A phenylalanine near the end of a helix, right beside a methionine, is the landmark of our site. The target is a bacterial fumarase C C-terminal domain-containing protein, and we approach it with a 78-residue helical minibinder.

The target: MPNCKDRDCKVSLAPGAVYIAARIIEMFDQPTMAIQALKTANLTVDDFSQAAECDLEILRPYMQALPKGK

The starting binder: PSKEDIISSLKLLIKATKNPSLRILLLFQIIVVKLEASGTENKREVARSFFKENPDVSEEDKKLVEKFIDKYFEKLNN

Modelled complex:
Amino acid sequence: MPNCKDRDCKVSLAPGAVYIAARIIEMFDQPTMAIQALKTANLTVDDFSQAAECDLEILRPYMQALPKGK
Amino acid sequence: PSKEDIISSLKLLIKATKNPSLRILLLFQIIVVKLEASGTENKREVARSFFKENPDVSEEDKKLVEKFIDKYFEKLNN
Repeated sequence: MPNCKDRDCKVSLAPGAVYIAARIIEMFDQPTMAIQALKTANLTVDDFSQAAECDLEILRPYMQALPKGK
Repeated sequence: PSKEDIISSLKLLIKATKNPSLRILLLFQIIVVKLEASGTENKREVARSFFKENPDVSEEDKKLVEKFIDKYFEKLNN
């Protein structure tokens, strides 16, 4: 799979990355690792518009640790 | 997202991260997703197939992931 380089590709990647982060919290109770996964994906809160709401609900208490978009 | 999209995202994150603890969790999540997709209960066989398909995974990571599988599923499924 090629690396995502533009905003359309980042938006497509965001649902997967948010799913992964939510599962890290749910399965392993490791919100620090979940946030690091999102930062590794180079995502900001603005990128989550297409992510599933159930995943965002799990992440919501920890989203302050993420950089906001410009 | 589809299971294929999740695995693709996991592989990208594994390549990008410099945190070894996070990398192990991500590798483990691939195995969980593949178990769910295959319907098998043979966790070690799924892991071995994944490592065979992905030789770039270091031997250290393989050992840590296998230990993680043993401890995690021992608590959940035994």

Every structure and binding verdict here comes from computation rather than experiment. Replacements are always in the binder, and each design is compared with the baseline, the best one so far. Both chains have a Leu13 and a Phe28, so mind the owner.

## Design 1

We put phenylalanine in place of Leu22, and methionine in place of both Leu25 and Phe28. Leu22 lies against target Met33, Gln36 and Ala37, Leu25 against target Phe28 and Met33, and the two Phe28 residues meet.

The combination is predicted to be severely damaging. No reliable pose emerges, perhaps because so much of the second helix's hydrophobic face changes shape.

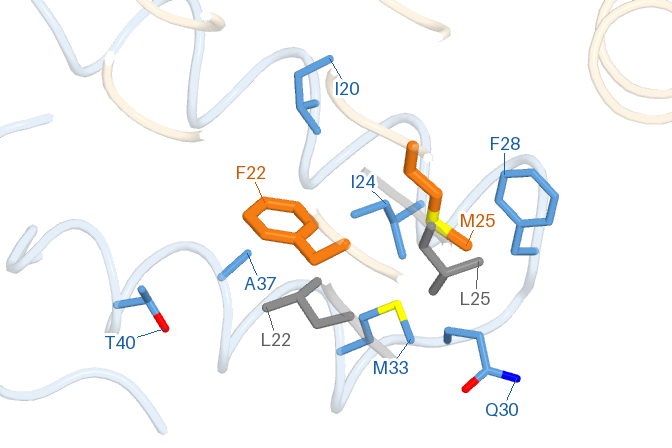
Phe22 and Met25 near target Phe28, Met33 and Ala37, with old side chains gray, new ones orange and target residues blue. Each close-up shows one of several predicted models, with close polar atoms joined by dashes; the description keeps to bonds found in a majority of the models.

## Design 2

Now try asparagine in place of Ile6, and isoleucine in place of both Leu13 and Tyr72. The originals touch target Tyr19, Thr40 with Ala41, and Met27 with Phe28, respectively.

This is expected to hurt badly, leaving the placement uncertain. A polar amide at 6 or branching near the backbone at 13 could spoil the packing.

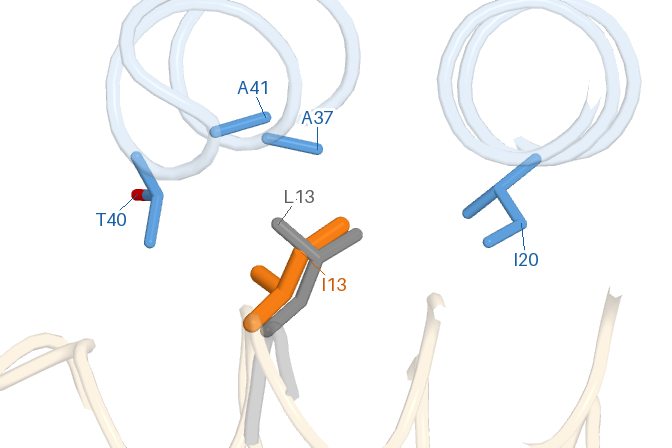
Isoleucine in place of Leu13, overlaid on the earlier pose, near target Ala37, Thr40 and Ala41.

## Design 3

Here we have aspartate in place of Ser9, which rests on target Gly16, and methionine in place of Leu26, which grazes target Ile20.

By the model, this design is far less likely to bind, and it has no dependable pose. Glycine lets a partner come very close, so aspartate may bury an unpaired charge.

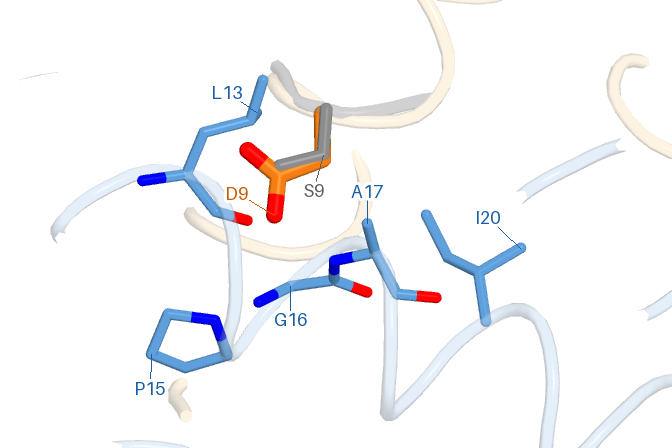
Aspartate in place of Ser9, overlaid on the earlier pose, near target Gly16 and Ala17.

## Design 4

Next comes tyrosine in place of Leu12, which only brushes target Leu13, and alanine in place of Leu35, which has no lasting target contact.

The pair is predicted to be advantageous and enters the baseline. Tyr12 packs on target Leu13, plausibly thanks to its broad ring. Binder Ser9 gains a hydrogen bond to that residue's backbone, and binder Leu13 reaches target Ala37, though Val32 leaves target Met27.

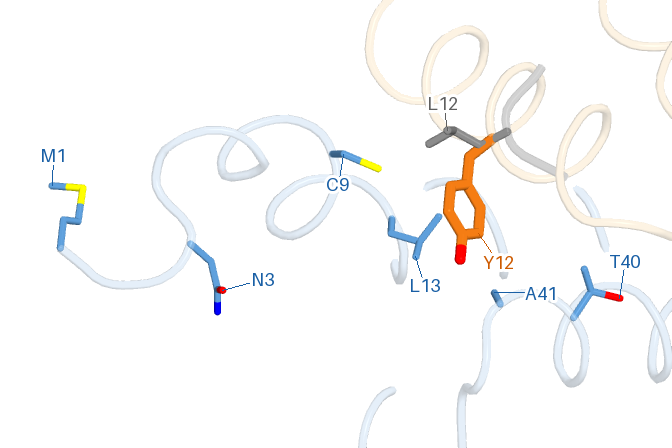
Tyrosine in place of Leu12, near target Leu13, Thr40 and Ala41.

## Design 5

Take alanine in place of Ser9, asparagine in place of Gln29 and leucine in place of Phe68. Ser9 and Gln29 hydrogen-bond to the target backbone at Leu13 and Ile20, while Phe68 touches target Phe28.

These are expected to help, so we keep them. Both hydrogen bonds go, but Ala9 sits on target Gly16 and Leu68 on target Phe28. Tyr12 and Tyr72 gain bonds to the target backbone at Cys4 and Met27. Smaller side chains may let the helices settle differently.

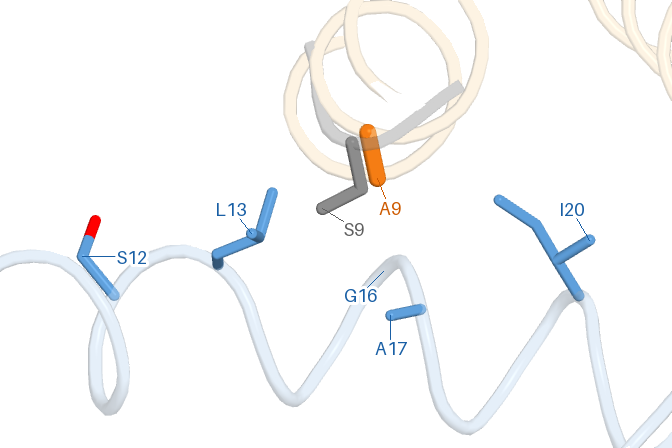
Alanine in place of Ser9, near target Leu13 and Gly16.

## Design 6

Consider lysine in place of Ala16, arginine in place of Glu66 and isoleucine in place of Lys71. Ala16 skims target Thr40, and the others make no regular contact.

The model makes this design less likely to bind. The new residues add no contacts, while Tyr12 loses target Cys4 and Pro1 loses target Gly16, suggesting a shifted first helix.

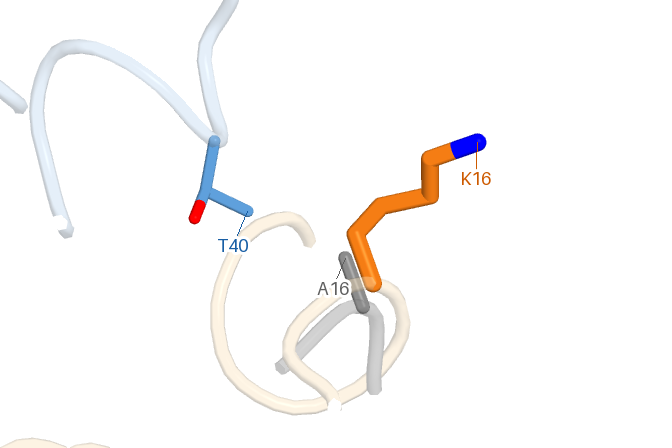
Lysine in place of Ala16, beside target Thr40.

## Design 7

We put serine in place of Ala9, and leucine in place of both Tyr12 and Ala16. Ala9 touches target Gly16, Tyr12 spans target Cys4, Leu13 and Ala41, and Ala16 grazes target Thr40.

The predicted damage is large. Leu16 packs on target Thr40, but Leu12 holds only target Leu13, and Pro1 slips off target Gly16 and Tyr19. Losing the ring's reach probably contributes.

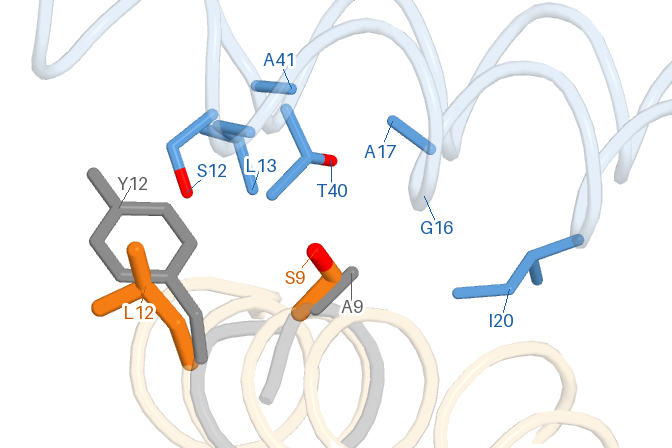
Leu12 and Ser9, near target Leu13, Gly16 and Ala41.

## Design 8

This design has asparagine in place of Ser8, lysine in place of Leu27 and arginine in place of Lys43. None of the originals steadily touches the target.

It is more likely to bind, by the model, and becomes the baseline. The new residues also stay clear, so contacts offer no direct explanation. Elsewhere, Lys71 reaches target Phe28 and Lys75 reaches target Met27, while Tyr72 loses its hydrogen bond.

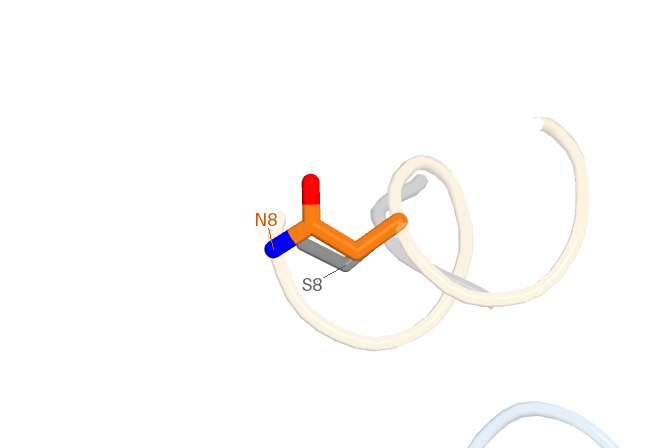
Asparagine in place of Ser8, with no target residue close enough to draw.

## Design 9

Now we have valine in place of Ala9, lysine in place of Leu22 and methionine in place of Lys75. The originals meet target Gly16, the target's Met33, Gln36 and Ala37 patch, and target Met27, respectively.

Expect these to hurt greatly, with no trustworthy pose. Valine may crowd the glycine, and lysine brings charge to a mostly nonpolar patch.

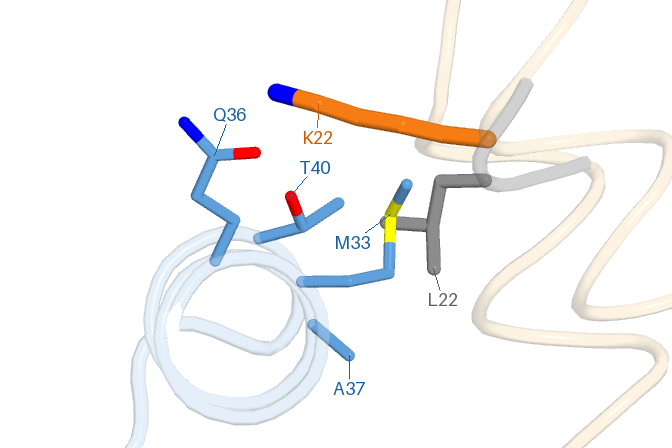
Lysine in place of Leu22, near target Met33, Gln36 and Ala37.

## Design 10

Try glutamine in place of Leu10, asparagine in place of Leu13 and tyrosine in place of Lys71. Leu10 covers target Ile20, binder Leu13 covers target Ala37, Thr40 and Ala41, and Lys71 touches target Phe28.

The set is predicted to be highly damaging, and the pose is unresolved. Amides probably pay to shed water where leucines pack readily.

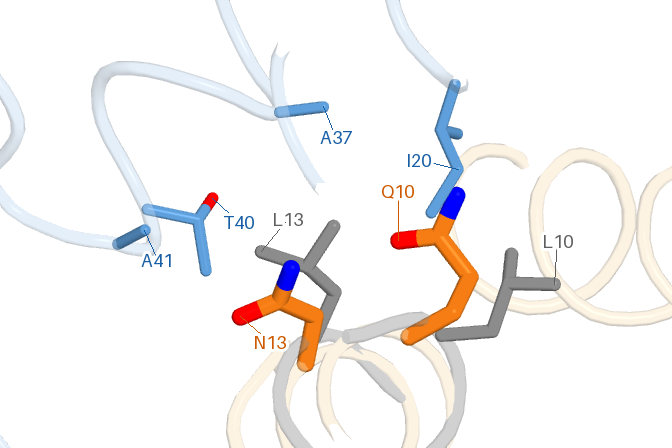
Asn13 and Gln10, overlaid on the earlier pose, near target Ile20, Ala37 and Ala41.

## Design 11

Here is glycine in place of Asp5, lysine in place of Ala16 and isoleucine in place of Lys71. The first two originals brush target Gly16 and Thr40, and Lys71 lies on target Phe28.

Together they are expected to hurt. Ile71 keeps its contact, but Tyr12 loses target Ala41. Design 6 shares Lys16 and Ile71, so either is a suspect.

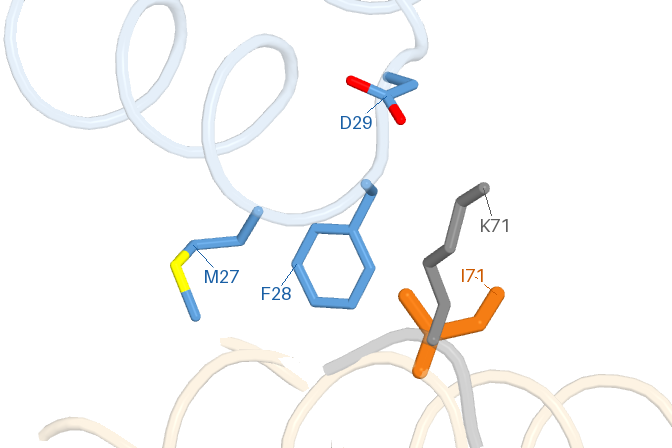
Isoleucine in place of Lys71, near target Met27 and Phe28.

## Design 12

We put tyrosine in place of both Thr17 and Lys71, and phenylalanine in place of Lys75. Thr17 grazes target Thr40, and the lysines lie on target Phe28 and Met27.

Binding becomes far less likely, by the model, and no clear pose forms. Rigid rings may fit poorly where flexible lysines can adapt.

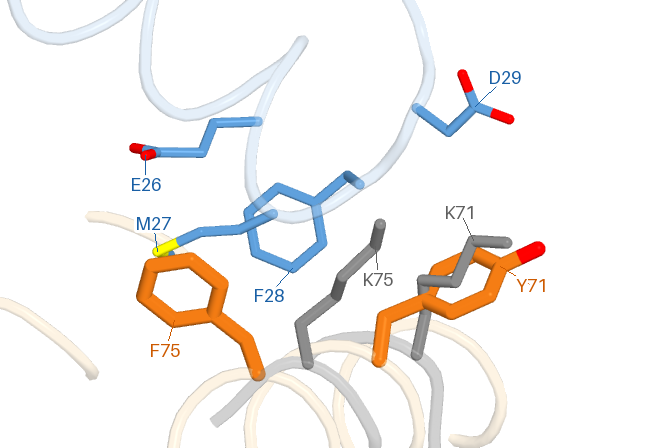
Tyr71 and Phe75, near target Met27 and Phe28.

## Design 13

Next is threonine in place of Ile6, which touches target Tyr19, and valine in place of Leu68, which touches target Phe28.

These modest changes are predicted to be very damaging. Both contacts survive, and Thr6 even adds target Ile20, so the contacts leave this unexplained. Smaller side chains may simply pack more loosely.

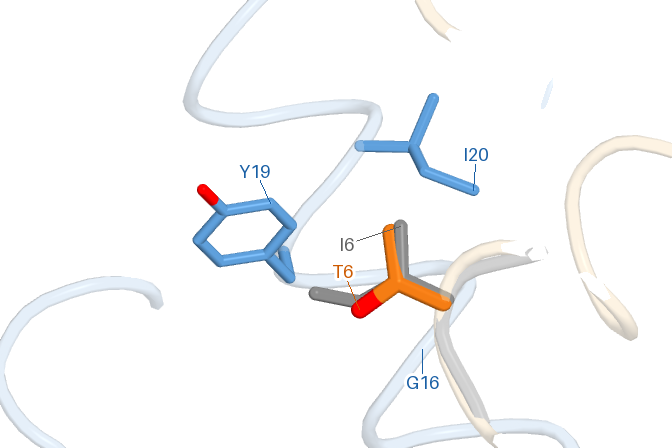
Threonine in place of Ile6, near target Tyr19 and Ile20.

## Design 14

Take serine in place of Leu13, histidine in place of Thr17 and tyrosine in place of Leu25. Binder Leu13 covers target Ala37, Thr40 and Ala41, Thr17 skims target Thr40, and Leu25 meets target Ile24 and Phe28.

This is expected to hurt severely, with no credible placement. Serine may leave a gap, while tyrosine may overfill its space.

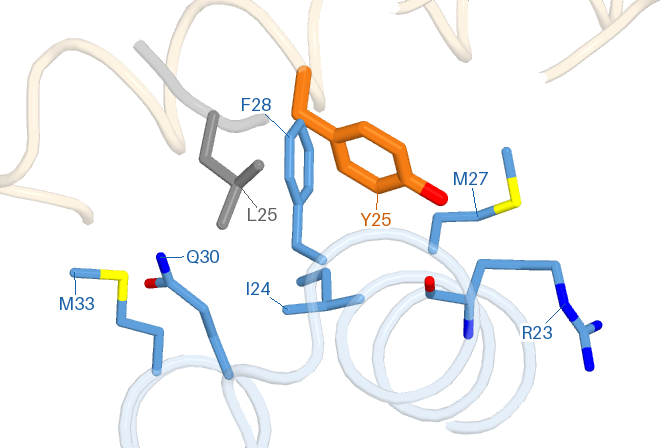
Tyrosine in place of Leu25, near target Ile24, Phe28 and Met33.

## Design 15

Consider glutamine in place of Pro1, leucine in place of Ala16 and methionine in place of Tyr72. Pro1 touches target Pro15, Gly16 and Tyr19, Ala16 brushes target Thr40, and Tyr72 spans target Met27 and Phe28.

The model rates this less likely to bind. Gln1 retains only target Pro15, and Met72 only target Met27. Leu16 gains target Thr40 as binder Leu13 loses it. The lost ring packing probably outweighs the gains.

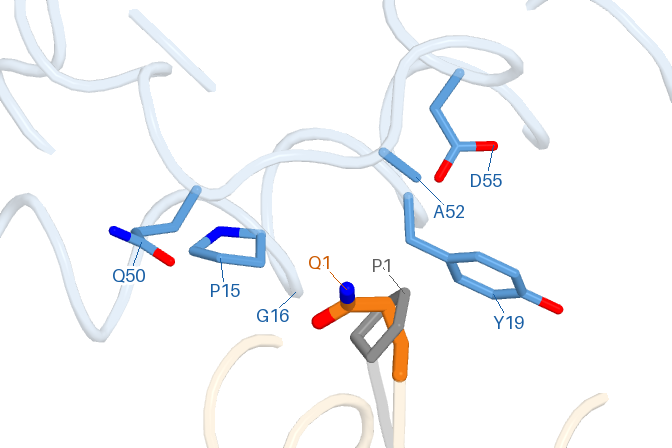
Glutamine in place of Pro1, near target Pro15, Gly16 and Tyr19.

## Design 16

Here we have phenylalanine in place of Leu13, valine in place of Lys75 and glutamine in place of Leu76. Binder Leu13 covers target Ala37, Thr40 and Ala41, while Lys75 touches target Met27 and Leu76 grazes it.

The replacements are predicted to be strongly damaging. Positions 75 and 76 keep their contacts, and Phe13 spreads to target Ala17, Ile20 and Leu38 while leaving Thr40. Touching more need not mean fitting better, and the ring may be too bulky.

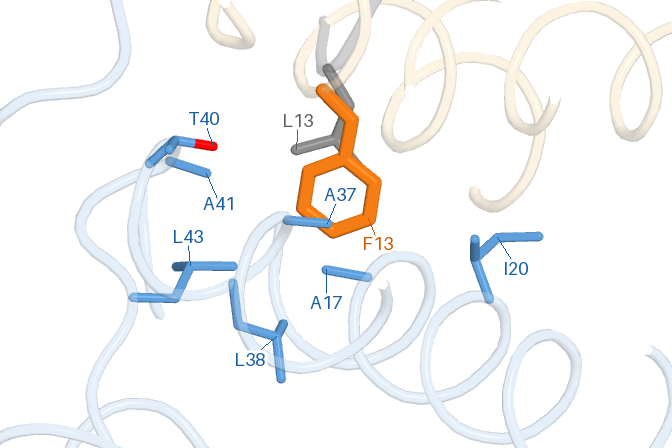
Phenylalanine in place of Leu13, near target Ile20, Ala37 and Leu38.

## What the target wants

Design 8, carrying the replacements from designs 4 and 5, is best overall. It has a confidently modelled interface and is predicted to be far more likely to bind than the start.

Its sequence: PSKEDIINALKYLIKATKNPSLRILLKFNIIVVKAEASGTENRREVARSFFKENPDVSEEDKKLVEKLIDKYFEKLNN

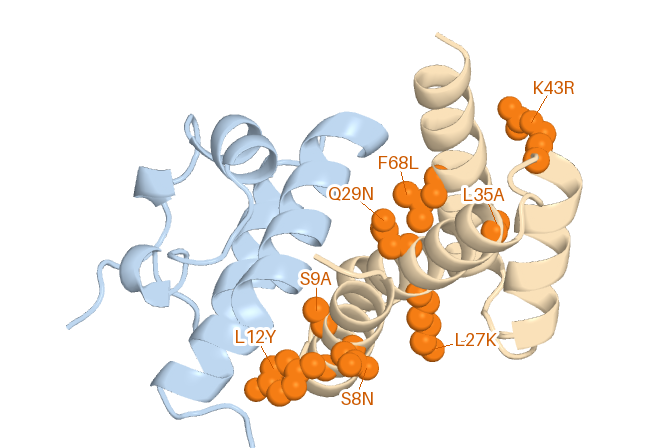
The final complex, with the target pale blue, the binder pale orange and side chains that differ from the start as orange spheres.

The replacements come in groups, so lessons about single positions are inferences. The predictions favor a closely fitted, largely nonpolar face. Binder Pro1 and Ile6 cover target Tyr19, a small residue at 9 faces target Gly16, and Tyr12 reaches target Cys4, Leu13 and Ala41. Leucines at 10, 13 and 22 cover the target's Ile20 and its Met33 to Ala41 helix, where binder Asn19 hydrogen-bonds to Gln36. Binder Leu25, Phe28, Leu68 and Tyr72 surround target Phe28, with flexible Lys71 and Lys75 alongside it and target Met27.

The predictions argue against polar or charged replacements at 6, 10 and 22, anything larger than serine at 9, bulk at 16, and rings at 25, 71 or 75. At binder position 13, they favor leucine over every alternative tried.